# Designing a minibinder against a bacterial acyl-CoA thioesterase

Target, a bacterial acyl-CoA thioesterase: MKVEIELEVQYRDLDPLGHVNNAVYLSYFEQARVKMFENLYKDNPNYNFVIAHAEIDYLKPLYLEKIKIVCWVSNIGKTSFKMDYEIYNSKNEICAKGSTIQVMFDPLKKQKIKIDEKFRNYLASFFYSPHKSF

Starting binder, 90 residues: NEDNEPFLVIQISRRADDVLVAYGYVGLGDLRNPTANLDDVPPGEYDVDVYHSDGRHARAEYTLLPGREPQVLRRPPNLRVIIRASKRPQ

Here is the predicted structure of the unmutated complex.
């Protein structure tokens, strides 16, 4: 199941050309990611992960407008998982695609940990991949 | 890469409104004939999606009948999705 959020681009997000600054896209991805895990964290505040990798393709500029961010889980590893993202402008045109790799982390022991069964099943509920037949 | 073990994801959604009702993860490391068990699923009409970690996807319609007997879906053919209906209506 994909996660979708809407947000308003803020004036402070814009560069001097009136386009959303390239670095701000990562904060938009983060807001969608936070939405994905909000229900889990209500009862399970101890699932921690860090971002180990991020990729973004900038397809069209974003302006001062309402935008839509869509994200899903595209891979589940032993200690990490991959999320994919899409950003749409107010005309419903795709403006960016990206991905992040999250690594499960114990902040007390400062080391990677395995995804447990509960978290793994939670990730499975958001799994999606492009159309490709068996 | 030790983090690249193959797997399947199963998602069961109601056909009428696309609400996700059941889901599961099946690791494929040492399993030739993997089995997914999904319990307490209301009887009804469903879409079943199976995703492979390599990007493959299969989708099937499934009618889950009332009853205590497990019902089996094979999609893809080597995966057994065992579904047990709940007593509660959809």

The site on the target comprises a strand and loop from Asn75 to Ser80, a helical patch from Arg120 to Phe126, and the tail from Phe127 to Phe134. The binder meets it with several strands and its N-terminal loop. All structures and binding effects here are computed predictions, not measurements.

## 1. Gln11 to Phe

Gln11, on the binder's first strand, hydrogen-bonds to the backbone of target Ala124 and Phe127. The Phe mutant shows greatly reduced predicted binding, and no reliable pose emerges. A phenyl ring cannot make those bonds, which may explain the loss.

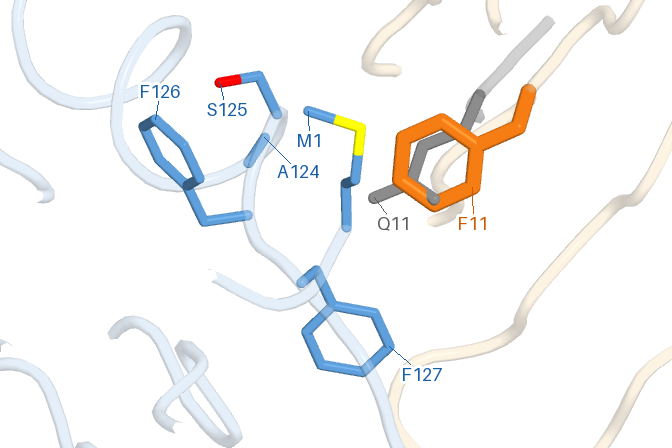
Gln11 to Phe near target Ala124 and Phe127, with the old side chain gray, the new one orange and target residues blue. Only one of the repeated predictions is pictured each time, with dashes for its possible hydrogen bonds; the description keeps to bonds found in a majority of the models.

## 2. Asp54 to Trp and Arg56 to Ile

Binder loop residue Asp54 grazes target Lys132, while Arg56, on strand five, lies against target Lys132, Ser133 and Phe134. Against the best design so far, this mutant is predicted to be a poorer binder. Neither new residue keeps a steady contact, and binder Val50 and His52 lose target Phe134, suggesting a loosened tail.

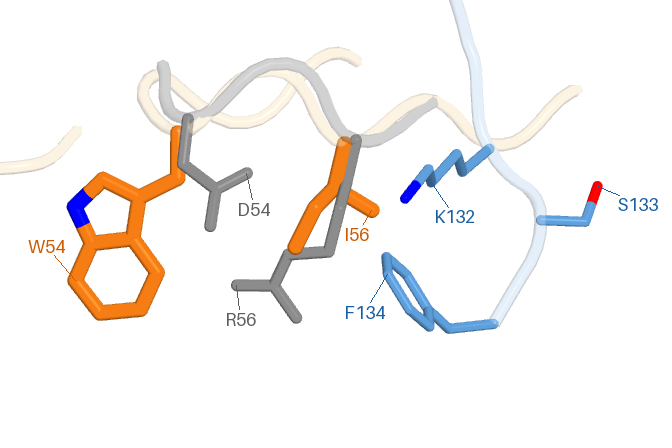
Asp54 to Trp and Arg56 to Ile, with target Lys132, Ser133 and Phe134.

## 3. Val9 to Glu

Val9, on the binder's first strand, packs against target Ala124 and Phe127. What Glu does to predicted binding is weaken it severely, leaving no credible pose. Burying a charge against these nonpolar side chains is probably costly.

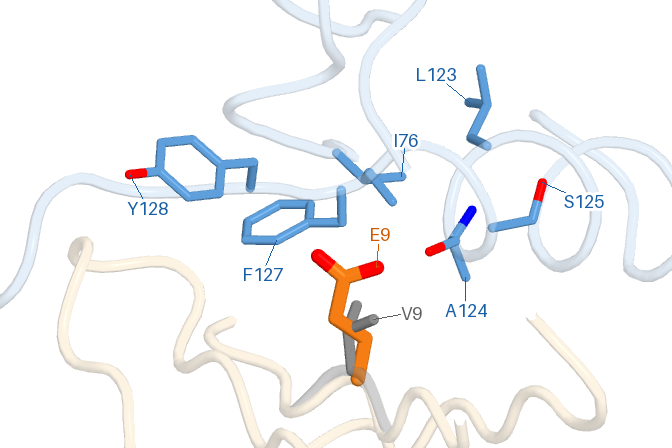
Val9 to Glu, laid onto the earlier pose, near target Ala124 and Phe127.

## 4. Asn4 to Asp and Ile83 to Leu

Binder loop residue Asn4 brushes target Asn75; Ile83, on strand seven, has no steady target contact. This mutant is predicted to gain affinity and becomes the best design so far, so both replacements carry forward. Asp4 hydrogen-bonds to target Asn75, and binder Glu5 gains a salt bridge with target Arg120. Leu83 makes no lasting contact, so a better-seated loop is a plausible cause, though neither replacement is tested alone.

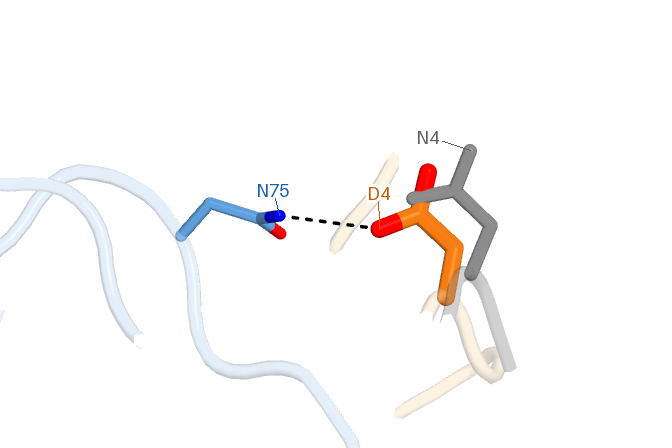
Asn4 to Asp beside target Asn75.

## 5. Tyr25 to Leu and Ala58 to Gly

Tyr25, on binder strand two, packs against target Ile76 and Arg120 and hydrogen-bonds to Arg120 and Asn121. Binder Ala58 touches target Phe134. As modeled, the pair appears to leave binding about the same, and is not kept. Leu25 rests on target Ala124, and Gly58 only skims Phe134. New backbone bonds from binder Gly55 to target His131 and Lys132 may offset the losses.

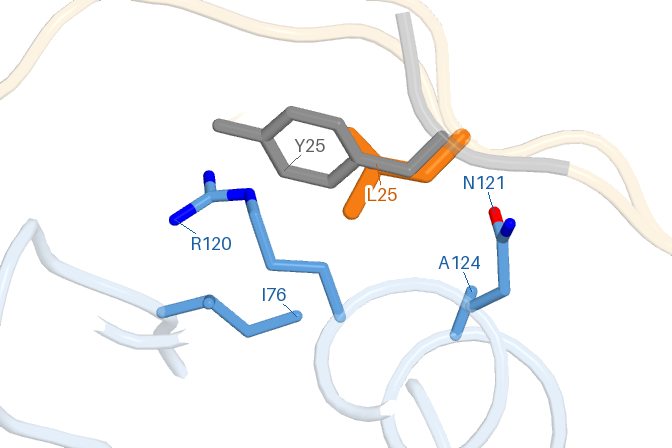
Tyr25 to Leu, with target Ile76, Arg120, Asn121 and Ala124.

## 6. Glu5 to Arg and Phe7 to Asn

Binder Glu5 pairs with target Arg120, and Phe7, on strand one, packs against target Ile76 and Phe127. For this mutant, the model expects binding to fall sharply, and it finds no dependable pose. Charge repulsion at position 5, lost hydrophobic packing at position 7, or both could be responsible.

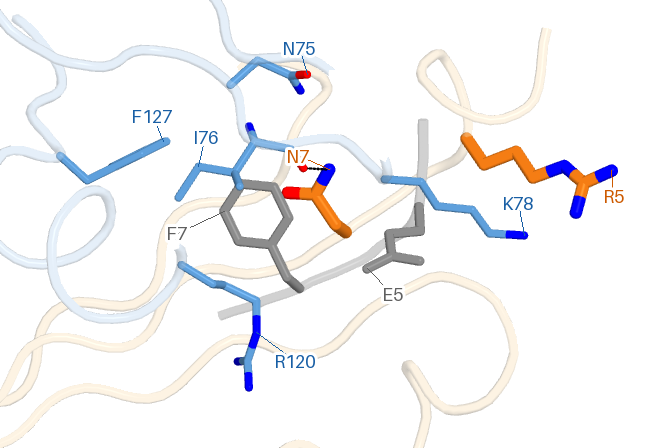
Glu5 to Arg and Phe7 to Asn, with target Ile76, Arg120 and Phe127.

## 7. Tyr51 to Leu and Gly55 to Ile

Tyr51, on binder strand four, lies against target Phe127 and Tyr128; binder Gly55 lightly touches target Ser129, Pro130 and Lys132. The mutant shows much weaker predicted binding. Leu51 retains only Phe127, Ile55 makes slight contact, and binder Leu8, Val50 and His52 lose target Phe134. The missing ring or the added bulk may displace the tail.

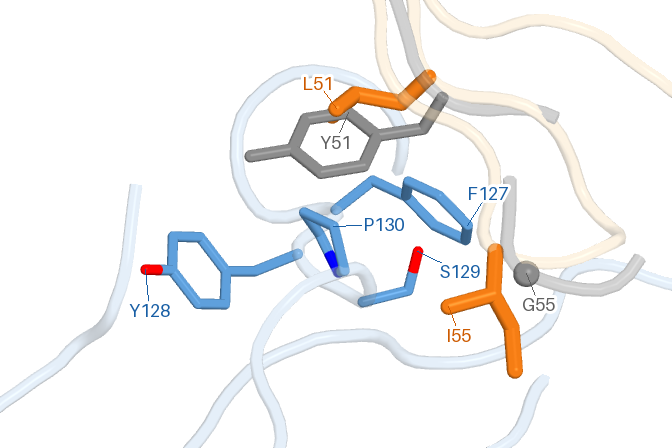
Tyr51 to Leu and Gly55 to Ile, with target Phe127 through Pro130.

## 8. Leu8 to Glu and Ala58 to Glu

Binder strand residues Leu8 and Ala58 both pack against target Phe134. Compared with the best design so far, this is predicted to be a far poorer binder. Neither glutamate holds a contact, and binder Val50, His52 and Arg56 also lose Phe134. Carboxylates probably make poor surroundings for that ring.

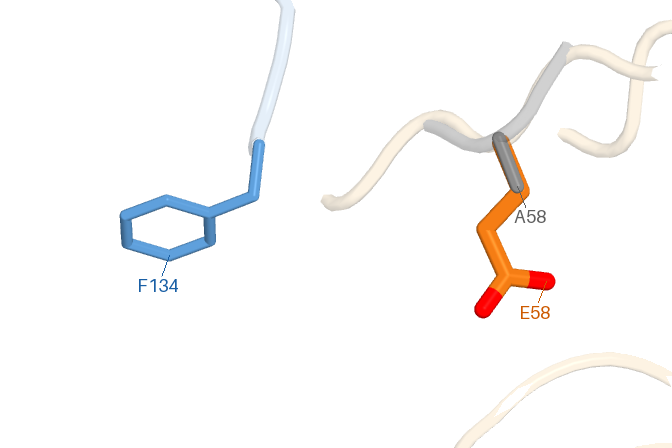
Ala58 to Glu near target Phe134.

## 9. Tyr23 to Phe and Tyr51 to Arg

Tyr23, on binder strand two, rests on target Asn121 and Ser125, and binder Tyr51 on target Phe127 and Tyr128. These replacements weaken predicted binding. Both new residues keep the same partners, although binder Glu5 loses its salt bridge. Arginine may suit the aromatic patch less well, but the contacts do not settle the cause.

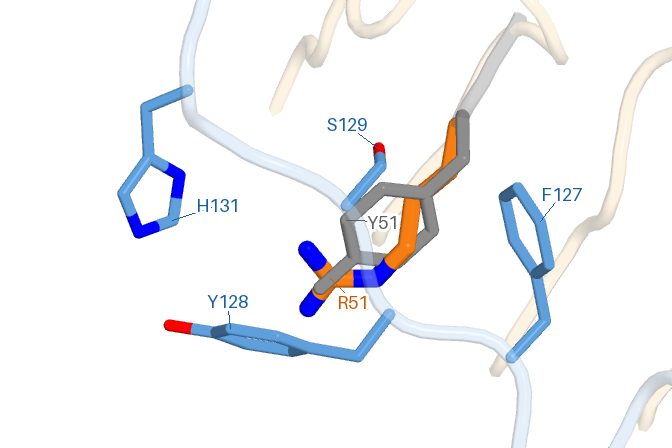
Tyr51 to Arg beside target Phe127 and Tyr128.

## 10. Phe7 to Tyr and Gly24 to Asn

Binder Phe7 packs against target Ile76 and Phe127; Gly24, on strand two, grazes target Asn121 and Ala124. Predicted affinity is essentially unchanged, and the pair is set aside. Tyr7 keeps the packing and hydrogen-bonds to target Asn75 and the Ile76 backbone, while Asn24 remains peripheral. Binder Asp3 loses some hydrogen bonds, perhaps canceling the gains.

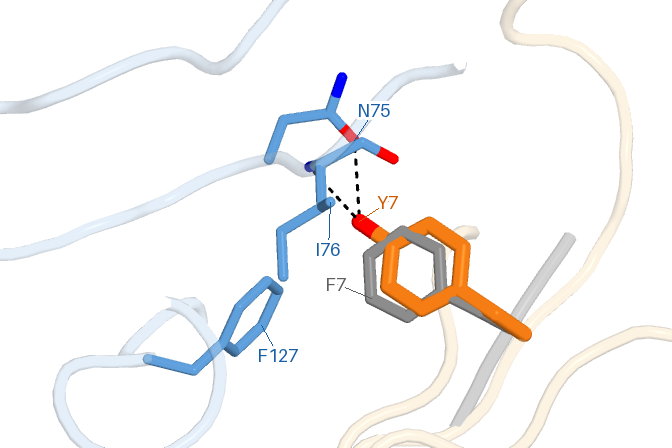
Phe7 to Tyr, with target Asn75, Ile76 and Phe127.

## 11. Leu20 to Phe

Binder loop residue Leu20 packs against target Met1 and Ser125. Modeled with Phe, binding appears severely impaired, with no convincing pose. Both side chains are hydrophobic, so the likely difficulty is the ring's size or shape.

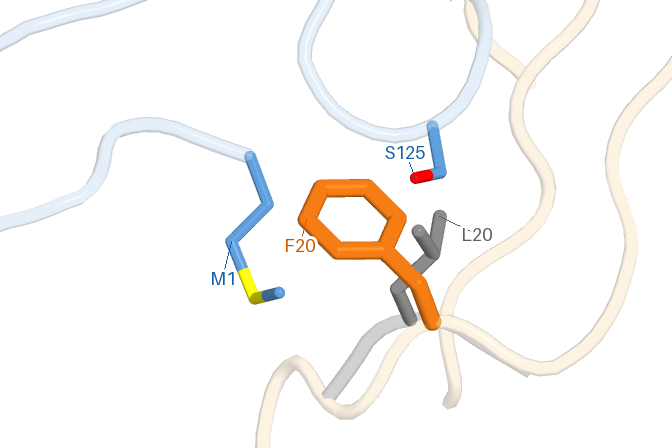
Leu20 to Phe, with target Met1 and Ser125.

## 12. Asp3 to Ser and Arg56 to Asp

Binder Asp3 nestles against target Gly77 to Thr79 and hydrogen-bonds to Lys78, Thr79 and Ser80. Binder Arg56 spans target Lys132 to Phe134. Here the model expects binding to fall. Ser3 merely brushes Lys78, Asp56 keeps only Phe134, and the binder's Glu5 salt bridge disappears. Either shorter side chain could be at fault.

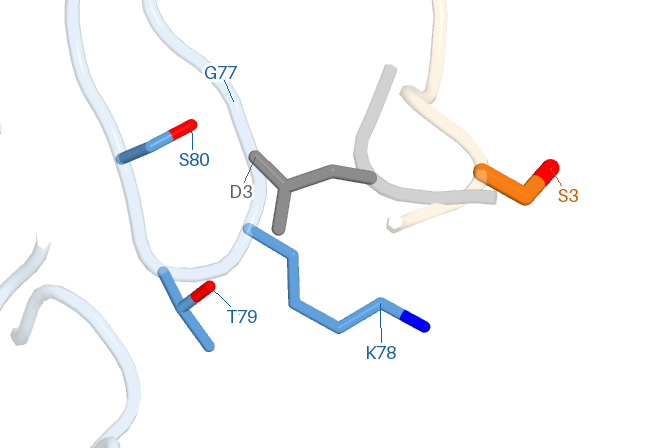
Asp3 to Ser beside target Gly77 through Ser80.

## 13. Gln11 to Leu

Binder Gln11 bonds to the target backbone at Ala124 and Phe127. The Leu mutant shows drastically reduced predicted binding and no trustworthy pose. Leucine is close to glutamine in size, so this result, alongside the Phe mutant, points to a need for the polar amide.

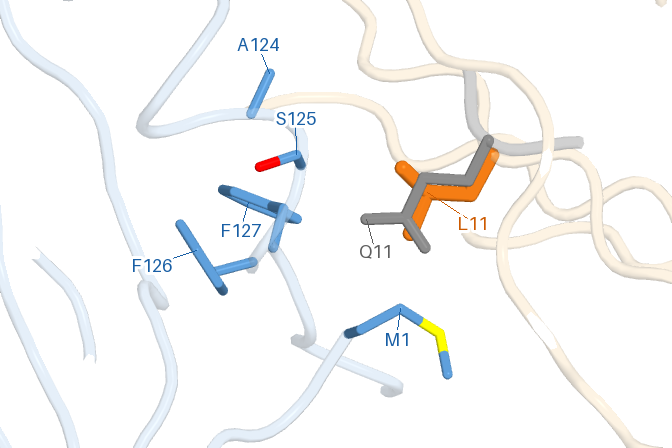
Gln11 to Leu near target Ala124 and Phe127.

## 14. Glu2 to Val and Leu8 to Arg

Binder Glu2 hydrogen-bonds through its backbone to target Lys78, and binder Leu8 touches target Phe134. The mutant is predicted to bind far more poorly than the best design so far, without a well-defined pose. Valine could still make a backbone bond, so the charge at position 8 is the likelier culprit, though it is not isolated.

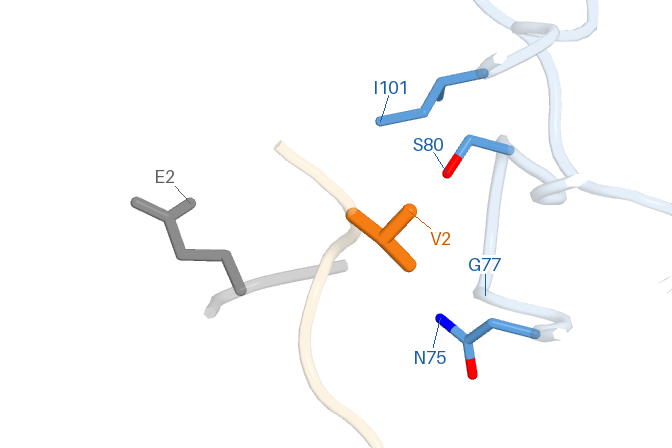
Glu2 to Val, laid onto the earlier pose, with target Asn75, Gly77 and Ser80.

## 15. Asp3 to Pro

Binder Asp3 makes a network of hydrogen bonds with target Lys78 to Ser80. Proline weakens predicted binding. Pro3 has no lasting contact, and binder Glu5 loses target Arg120. Lacking both a carboxylate and a backbone NH, proline probably cannot anchor this loop.

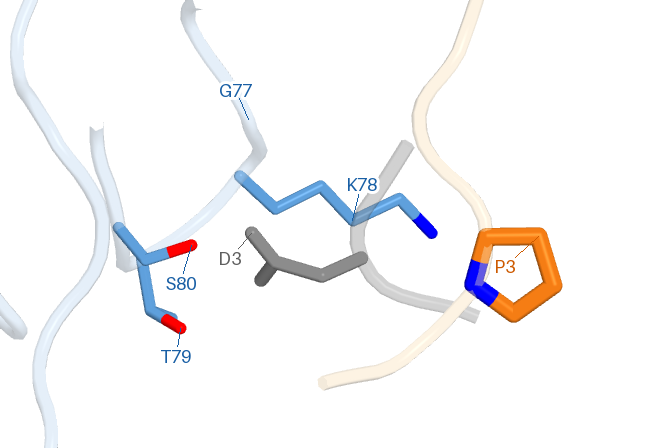
Asp3 to Pro, with target Gly77 through Ser80.

## 16. Asn1 to Asp and Leu38 to Phe

Neither Asn1, at the binder's tip, nor Leu38, on strand three, steadily touches the target. Predicted affinity hardly changes, and neither replacement is retained. Phe38 stays out of contact. Asp1 reaches target Lys78 while binder Asp3 loses contacts there, apparently an even trade.

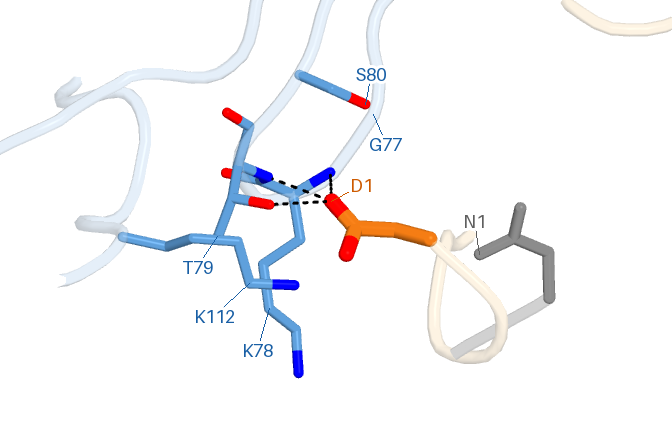
Asn1 to Asp, with the old binder laid onto the new pose, near target Lys78 and Lys112.

## 17. Glu5 to Val and Leu20 to Ser

Binder Glu5 forms the salt bridge with target Arg120, and binder Leu20 rests on target Met1 and Ser125. In the model, this pair appears to impair binding greatly. Val5 only grazes target Lys78, and Ser20 keeps no steady contact. Losing the charge pair, the snug leucine fit, or both may account for it.

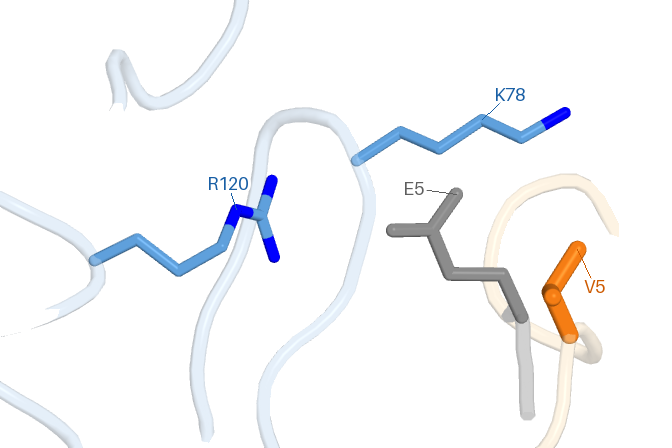
Glu5 to Val, with target Lys78 and Arg120.

## 18. Asp3 to Pro and Arg75 to Phe

Binder Asp3 grips the target's Gly77 to Ser80 segment, while binder Arg75, on strand six, makes no steady contact. The model expects binding to fall. Pro3 scarcely reaches target Lys78, the Glu5 salt bridge is lost, and Phe75 stays uninvolved. Since Pro3 alone also lowers predicted binding, it probably explains the result.

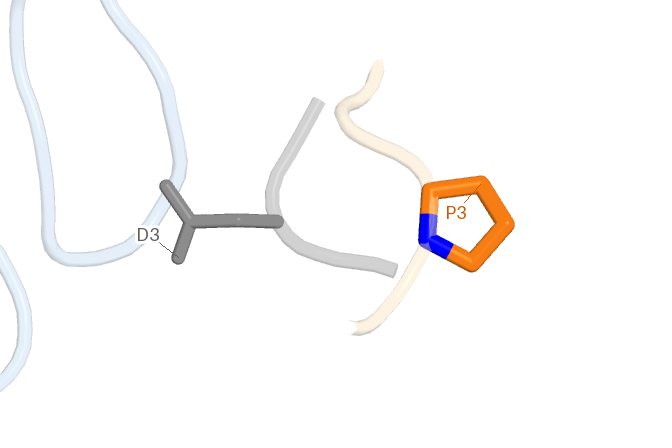
Asp3 to Pro, with the old binder laid onto the new pose and no target residue near enough to draw.

## 19. His57 to Trp

His57, on binder strand five, hydrogen-bonds to target His131 and pairs its backbone with that of target Lys132. The Trp mutant shows improved predicted binding and is kept. Trp57 preserves the backbone bond and packs against target Pro130. Binder Tyr51 gains target Ser129 and Pro130, and binder Gly55 bonds to the His131 backbone, although binder Leu8 loses target Phe134. Aromatic rings often stack well on proline, so the indole may steady the tail.

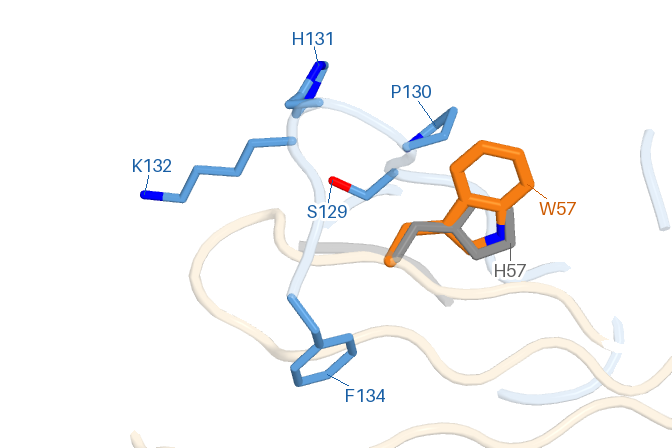
His57 to Trp, with target Pro130, His131 and Lys132.

## What the predictions favor

The best design overall carries Asn4 to Asp, Ile83 to Leu and His57 to Trp. It is predicted to bind far better than the starting design, with a confidently modeled interface.

Final binder: NEDDEPFLVIQISRRADDVLVAYGYVGLGDLRNPTANLDDVPPGEYDVDVYHSDGRWARAEYTLLPGREPQVLRRPPNLRVILRASKRPQ

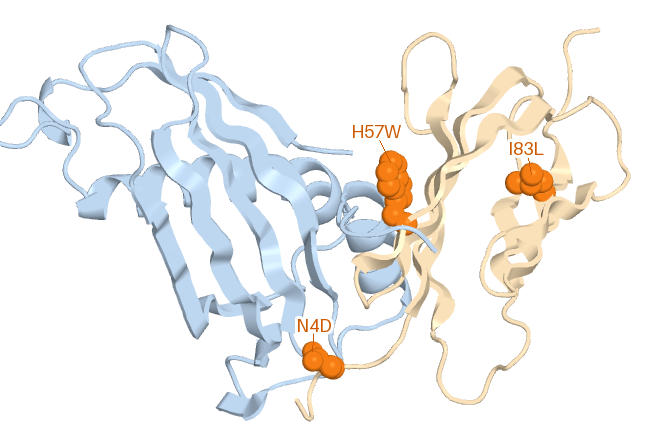
The final complex, with the target pale blue, the binder pale orange and side chains that differ from the start as orange spheres.

Around target Ile76, Ala124 and Phe127, the predictions favor an aromatic ring at binder position 7, a small nonpolar residue at 9, and glutamine at 11 to bond with the target backbone. Leucine suits binder position 20, against target Met1 and Ser125.

In the binder's N-terminal loop, they favor Asp3 to bond with target Lys78 to Ser80 and, on evidence from paired replacements only, Glu5 opposite target Arg120. Asp4 arrives with a predicted gain, but its bond to target Asn75 is not among the final contacts.

Along the target's tail, Trp57 is favored against Pro130. The binder's Tyr51, Gly55 and Arg56 also look worth keeping, as does an uncharged surface for target Phe134, though these are changed only in pairs.

The predictions argue against a negative charge at binder position 9, hydrophobic replacements at 11, phenylalanine at 20, proline at 3 and, less certainly, charges at 8 or 58.